# Mutating a nanobody against a Gordonia transposase

The target is a transposase family protein from Gordonia alkanivorans, possibly a single domain of it.

Target sequence: MLKIENLVVLGVGVEDDDDGQLLVVSVRAKRGQDSRCPHCRRRRPGYDRSHHPRRWRHLDLGGMRCYLQGHIGRVDCSLHGVVTEHVPWARPAAKMTRRFDDTVAWLAA

Starting nanobody, numbered sequentially along the chain: QVQLQESGGGLVQAGGSLRLSCAVSGIDDDYYITYWYRQAPGKQRELVAIIFSSGLEAYADSAKGRFTISRDNTKNTVYLQMDNLKPEDTAVYYCNANHNYESYWGQGTQVTVSS

Predicted complex (target, then binder):
């Protein structure tokens, strides 16, 4: 439905902020795609998990701003140390989804 | 070509019920998200309810507990059941479909709730 690989939709909600209504889609990685080092992409033991969910700006849906929301943690990679786990729908440290970044780059070209 | 047609609006007394319908045509699959929006005179358009093709649904706070969105894929029709209507619900109600990140709008149907 969102057409994002390795993503499972857990729920949907509507929120309000100073700029109006927005859509929040709660997500997780598919089983087997979670707990991976972002550098070597191998599954690694979990180190911790964030208590608060993180959000990524996604493409607008139906004229509404849309965010993906999910809990992420760190893994203990034998090669790269304790690092934030790979997030299938976003580049490392990004505030936007991969789809959002790719769409903006295409329009700017 | 994608077309959305709303129906079921009208005049109703406070406390009453209405069921809106949105017939969707021109989309070859079932993989579209459907929204109900409303706009009262002098106000910004606001989301009322959303239903994903998976059946996941969400509601604005103003609609929770009173309105129910549903979808019948055999008829390509989305419904908004509105119960315990209040004068504040008076607005033009629009359906919207999002398919492959493209948005399509209906023409709207007037709902008027008298006291």
């Amino acid at each position: 439905m969102l057409k994002i690989e390795n993503l499972v939709v857990l729920g949907v909600g509507v929120e309000d902020d100073d700029d109006g209504q927005l859509l929040v889609v709660s997500v997780r990685a598919k089983r087997g795609q979670d707990s991976r080092c972002p550098h070597c992409r191998r599954r690694r033991p979990g180190y911790d998990r964030s208590h608060h969910p993180r959000r990524w700006r996604h493409l607008d849906l139906g004229g509404m701003r849309c965010y993906l929301q999910g809990h992420i943690g760190r893994v203990d990679c034998s090669l790269h140390g304790v690092v934030t786990e790979h997030v299938p729908w976003a580049r490392p440290a990004a505030k936007m989804t991969r789809r959002f970044d790719d769409t903006v780059a295409w329009l700017a070209a | 070509q994608v077309q959305l047609q709303e129906s079921g609006g009208g005049l109703v007394q406070a406390g009453g019920s209405l069921r809106l319908s949105c017939a969707v045509s021109g989309i070859d699959d079932d993989y579209y998200i459907t929204y109900w929006y409303r706009q009262a005179p002098g106000k910004q358009r606001e989301l009322v309810a959303i239903i994903f093709s998976s059946g996941l649904e969400a509601y604005a706070d103003s609609a929770k507990g009173r309105f129910t969105i549903s979808r019948d894929n055999t008829k390509n029709t989305v419904y908004l059941q509105m119960d315990n209507l209040k004068p504040e619900d008076t607005a033009v109600y629009y359906c919207n479909a999002n398919h492959n990140y493209e948005s399509y709008w209906g023409q709207g149907t007037q709902v008027t709730v008298s006291s």

All structures and binding effects here are computed predictions, not laboratory measurements.

## 1. A58M

The nanobody's Ala58, in CDR2, rests against target Val12 and Gly13. Swapping in methionine is predicted to destabilize the complex severely. No reliable binding geometry emerges, so the new contacts are unknown, but the longer side chain may simply lack room.

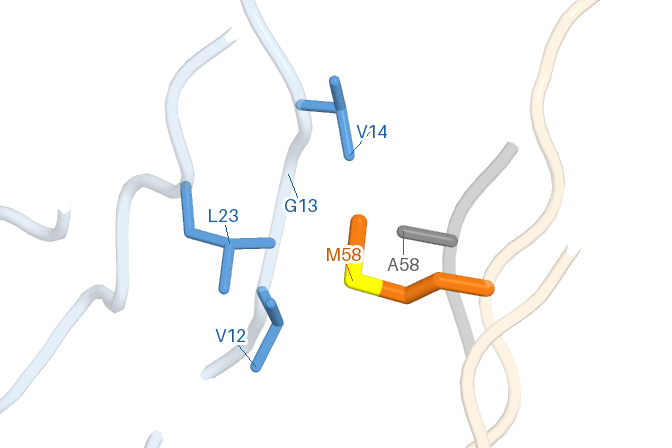
A58M near target Val12, Gly13, Val14 and Leu23, with the old side chain gray, the new one orange and the target blue. The close-ups each come from a single predicted structure, whose polar contacts are dashed; the text follows the consensus of the predictions, so the two can differ.

## 2. A58F

Phenylalanine now replaces the same alanine beside target Val12 and Gly13. This variant scores far below the parent sequence. Its placement on the target is again uncertain, and a rigid ring plausibly meets the same shortage of space.

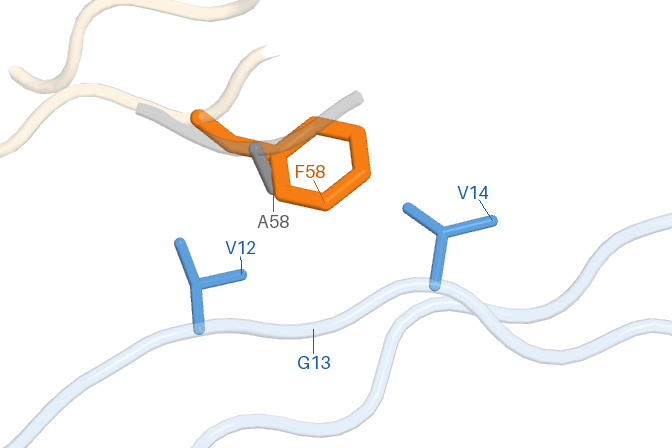
A58F beside target Val12, Gly13 and Val14.

## 3. F52M

Phe52 in CDR2 lies against target Met1 and Val12. With methionine here, predicted affinity increases, and F52M joins the parent sequence. Met52 keeps both partners, although nanobody Ile33 and Asn98 lose their packing on target Leu61. The contacts alone don't explain the gain; perhaps a flexible hydrophobic chain fits more comfortably than a ring.

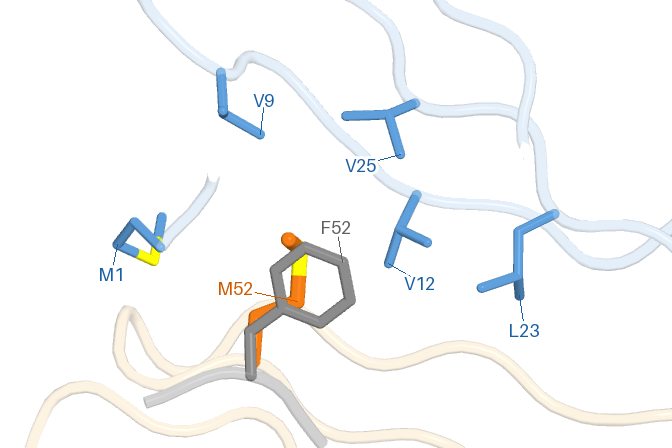
F52M among target Met1, Val9, Val12, Leu23 and Val25.

## 4. I33L/S53P/H99D

In the parent sequence, Ile33 grazes target Leu61, Ser53 grazes target Met1, and His99 has no stable partner. Together, these mutations are expected to hurt binding badly. None of the new residues holds a contact. Nanobody Asn100 gains a hydrogen bond to the target's Met1 backbone, but Tyr101 loses its bonds to target His58 and the Leu2 backbone, and Tyr37 leaves target Met64. No single mutation can be blamed from this variant.

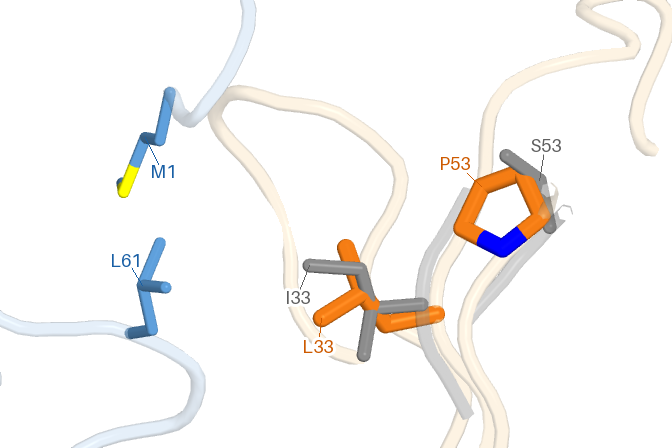
I33L and S53P with target Met1 and Leu61.

## 5. A58G

Glycine removes the methyl group that nanobody Ala58 sets against target Val12 and Gly13. Predicted affinity is essentially unchanged, and the parent sequence keeps alanine. Gly58 only brushes target Val12 and Val14, suggesting that smallness matters more here than packing.

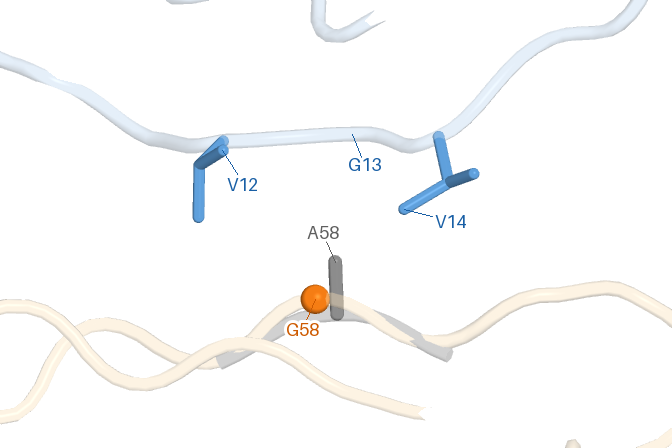
A58G next to target Val12, Gly13 and Val14.

## 6. H99D

CDR3's His99, which has no lasting contact with the target, becomes aspartate on its own. The variant scores below the parent sequence. Asp99 just reaches target Met1, and nanobody Ile33 and Asn100 gain contacts, but Tyr101 again loses both hydrogen bonds, along with its packing on target Leu59. Position 99 may help shape the loop that presents this tyrosine.

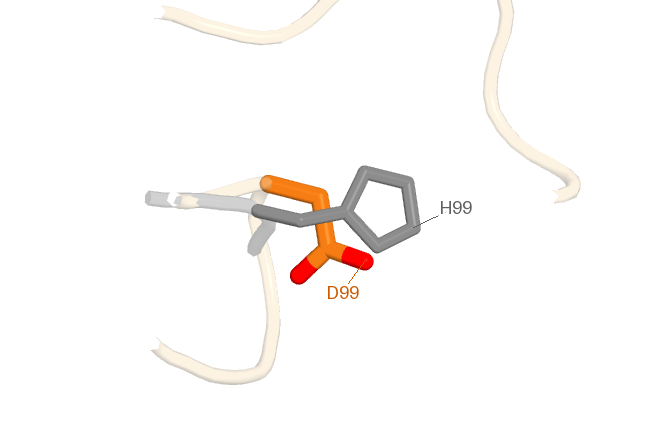
H99D, with no target residue close enough to draw.

## 7. S54T

Ser54 in CDR2 makes glancing contact with target Met1. Threonine scores about level with it and is not carried forward. The contact stays just as faint, so the extra methyl group apparently finds little to do.

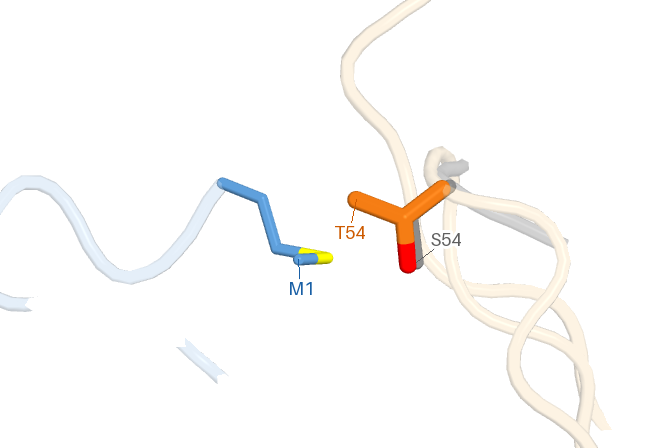
S54T near target Met1.

## 8. S53R/N100H/Y101R

Nanobody Ser53 and Asn100 lightly touch target Met1 and Lys3, respectively. Tyr101 makes its two hydrogen bonds and packs against target Leu2, His58, Leu59, Leu61 and Arg99. The triple mutation is predicted to destabilize the complex strongly. Arg53 and His100 find no steady partners, while Arg101 gives up the tyrosine's contacts and sits near the target's positive Arg99. Lost packing and charge repulsion are likely contributors, though the mutations are not separated.

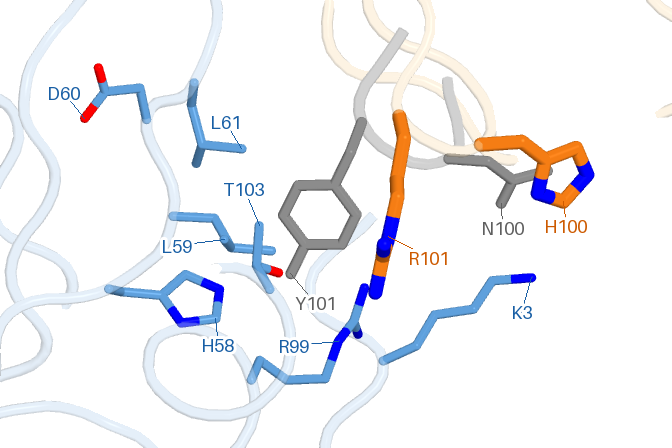
Y101R and N100H near target Lys3, His58, Leu59, Leu61 and Arg99.

## 9. Y35F/S53E/Y101F

Tyr35 in CDR1 hydrogen-bonds to the target backbone at Leu61 and Gly62, Ser53 skims target Met1, and Tyr101 bonds to target Leu2 and His58. Changing all three leaves predicted affinity about the same, so the parent sequence stands. Both phenylalanines lose the hydrogen bonds but pack broadly, with Phe35 reaching target Leu23, Leu61, Gly62 and Met64. Glu53 adds a bond to the target's Met1 backbone. Gains and losses may be cancelling.

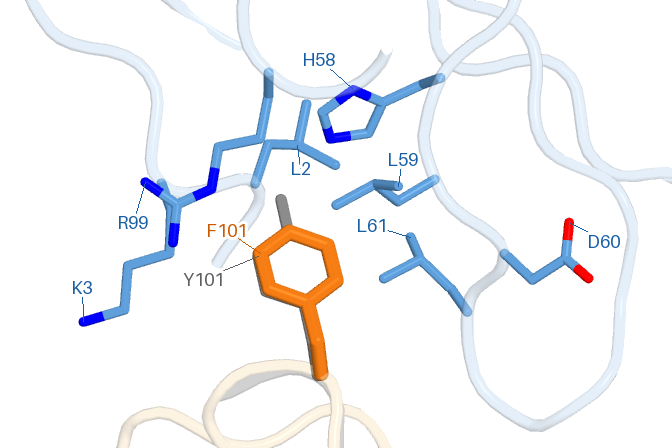
Y101F surrounded by target Leu2, Lys3, His58, Leu59, Leu61 and Arg99.

## 10. A58F

Phenylalanine again replaces Ala58 against target Val12 and Gly13, now in the parent sequence carrying Met52. Predicted affinity decreases sharply. The ring packs on target Val12, Gly13 and Val14, but framework Leu47 loses its backbone hydrogen bond to target Gln21, and both Leu47 and Tyr37 lose target Met64. The bulk seems to pry the nanobody's framework away.

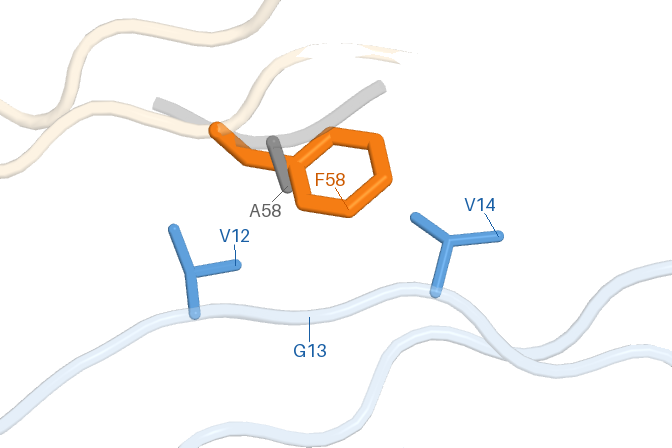
A58F against target Val12, Gly13 and Val14.

## 11. Y31N/S54N/A58G

Nanobody Tyr31 has no steady partner, Ser54 grazes target Met1, and Ala58 sits on target Val12 and Gly13. This combination is predicted to stabilize the complex and becomes the parent sequence. Both asparagines pack against target Met1, Asn31 also hydrogen-bonds to its backbone, and nanobody Leu56 picks up target Leu10. Gly58 makes only faint contact. Since A58G alone was neutral, a better hold on the target's N-terminus is a plausible explanation, but neither asparagine is tested alone.

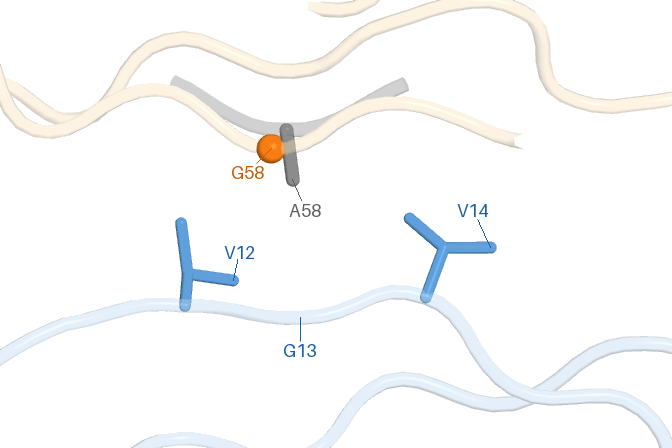
A58G beside target Val12, Gly13 and Val14.

## 12. Y35V

Nanobody Tyr35 now packs on target Gly62 and hydrogen-bonds to its backbone. The valine variant scores above the parent sequence and takes its place. Val35 has no steady target contact, yet three other nanobody residues gain packing: Ile33 on target Leu61, Leu47 on Leu23, and Asn96 on Gly62. A smaller side chain may let the surrounding surfaces settle closer.

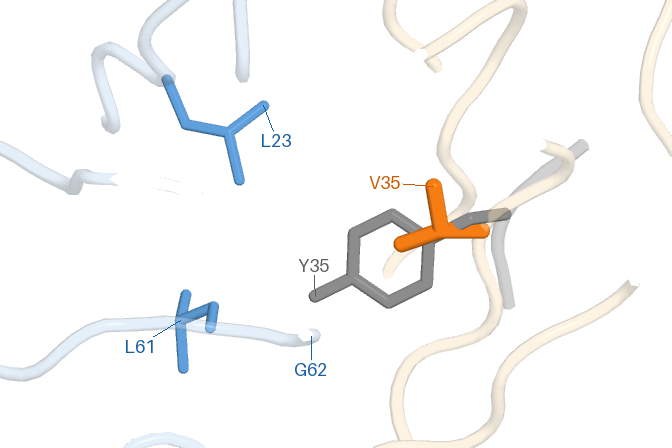
Y35V facing target Leu23, Leu61 and Gly62.

## 13. N100Y

Asn100 in CDR3 packs against target Lys3 and hydrogen-bonds to it. A tyrosine here is expected to hurt binding. It keeps the packing but not the bond, and despite gains at Ile33 and Asn98, nanobody Met52 and Asn54 both slip off target Met1. The larger ring may disturb the fit around the target's N-terminus.

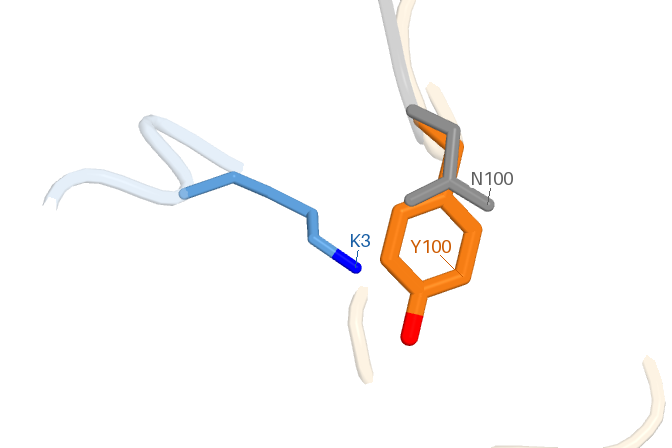
N100Y alongside target Lys3.

## 14. Y101G

Glycine strips away the Tyr101 side chain, which lies among target Leu2, His58, Leu59, Leu61 and Arg99. Predicted affinity decreases. Gly101 holds no steady contact, and nanobody Asn96 and Asn98 stop packing on target Gly62, though Asn98 gains a backbone bond there. Losing so much packing and the tyrosine's two hydrogen bonds probably accounts for the drop.

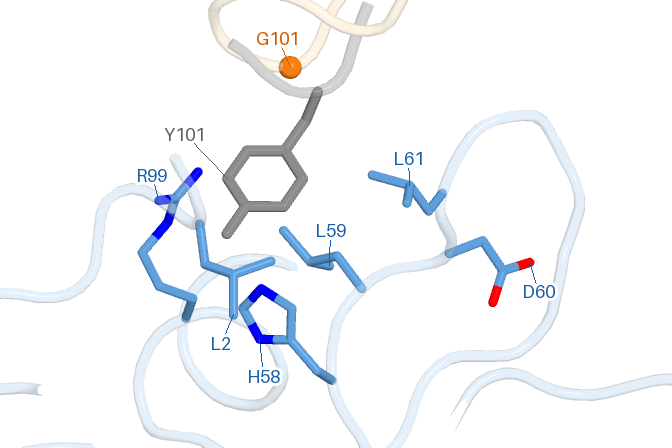
Y101G with target Leu2, His58, Leu59, Leu61 and Arg99.

## 15. L56V/N98Y/S103Q

Nanobody Leu56 covers target Val9, Leu10 and Gly11, Asn98 packs on target Leu61 and Gly62, and Ser103 brushes target Gly62 and Gly63. The variant scores far below the parent sequence. Each new residue still engages the target: Val56 adds Val12, Tyr98 bonds to the Asp60 backbone, and Gln103 packs on Gly62. Nanobody Met52, Asn96 and Tyr101 each lose a partner, but the contacts do not clearly explain so large a fall.

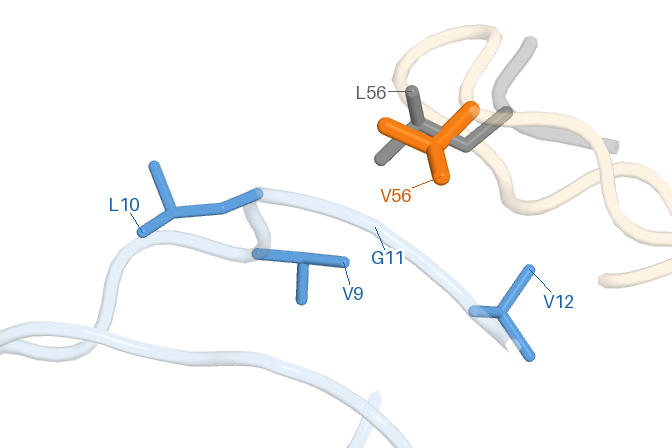
L56V along target Val9, Leu10, Gly11 and Val12.

## 16. S103G

Ser103 in CDR3 only skims target Gly62 and Gly63. Glycine is expected to make little difference, and the parent sequence keeps serine. Gly103 has no steady contact and nanobody Asn100 lets go of target Lys3, suggesting that neither interaction is essential.

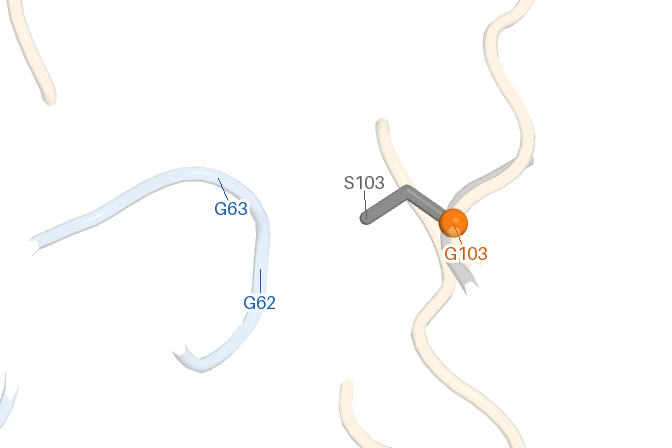
S103G near target Gly62 and Gly63.

## 17. Y101F

This single mutation removes the hydroxyl from nanobody Tyr101, the residue that hydrogen-bonds to target His58 and the Leu2 backbone. It is predicted to destabilize the complex. Phe101 loses both bonds and packs only on target Lys3, Leu59 and Arg99. The hydroxyl probably helps seat the ring. In variant 9, the accompanying mutations or the different parent sequence may have masked its loss.

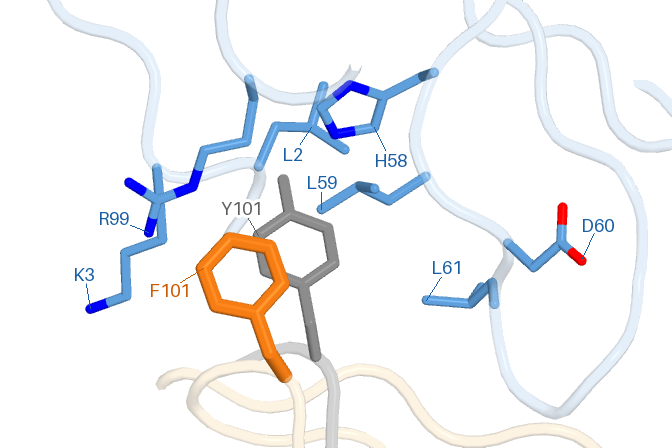
Y101F among target Leu2, Lys3, His58, Leu59, Leu61 and Arg99.

## 18. E57S

Glu57 in CDR2 has only a marginal contact with target Val12. With serine, predicted affinity holds steady, and the mutation is not kept. Ser57 touches the same residue just as lightly, so the negative charge seems to matter little.

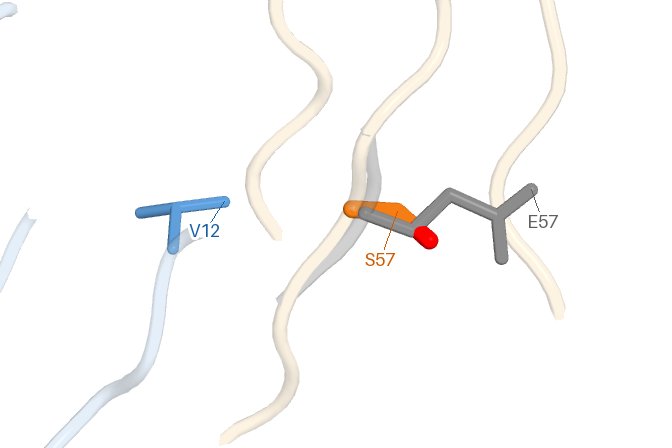
E57S near target Val12.

## What this target wants from a binder

The best design is variant 12, carrying Y31N/Y35V/F52M/S54N/A58G. It scores far above the starting nanobody, with a confidently predicted interface.

Final sequence: QVQLQESGGGLVQAGGSLRLSCAVSGIDDDNYITVWYRQAPGKQRELVAIIMSNGLEGYADSAKGRFTISRDNTKNTVYLQMDNLKPEDTAVYYCNANHNYESYWGQGTQVTVSS

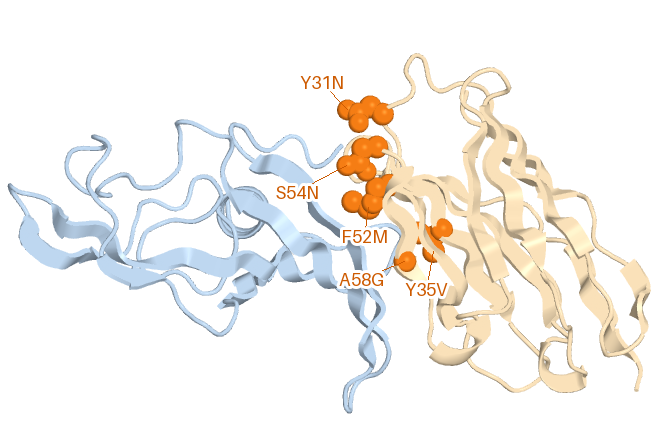
The final complex, with the target pale blue, the nanobody pale orange and the side chains that differ from the start as orange spheres.

The predictions favor hydrophobic side chains over the target's strands. Nanobody Leu47, Ile50, Met52 and Leu56 together cover target Val9 through Val12, Val14, Leu23 and Val25, with methionine preferred to phenylalanine at 52. Binder position 58 should stay as small as alanine or glycine, and valine is preferred to tyrosine at 35.

Along the target's loops, the predictions favor packing combined with hydrogen bonds. Nanobody Asn31 and Asn54 meet target Met1, Asn100 meets Lys3, and Ile33, Tyr37, Asn96 and Asn98 share Leu61, Gly62 and Met64. Position 101 does best as tyrosine, whose ring and hydroxyl suit the site between target Leu2, His58, Leu59, Leu61 and Arg99.

The changes to avoid, by these predictions, are bulk at binder position 58, aspartate at 99, tyrosine at 100, loss of the ring or hydroxyl at 101, and probably a positive charge facing the target's Arg99.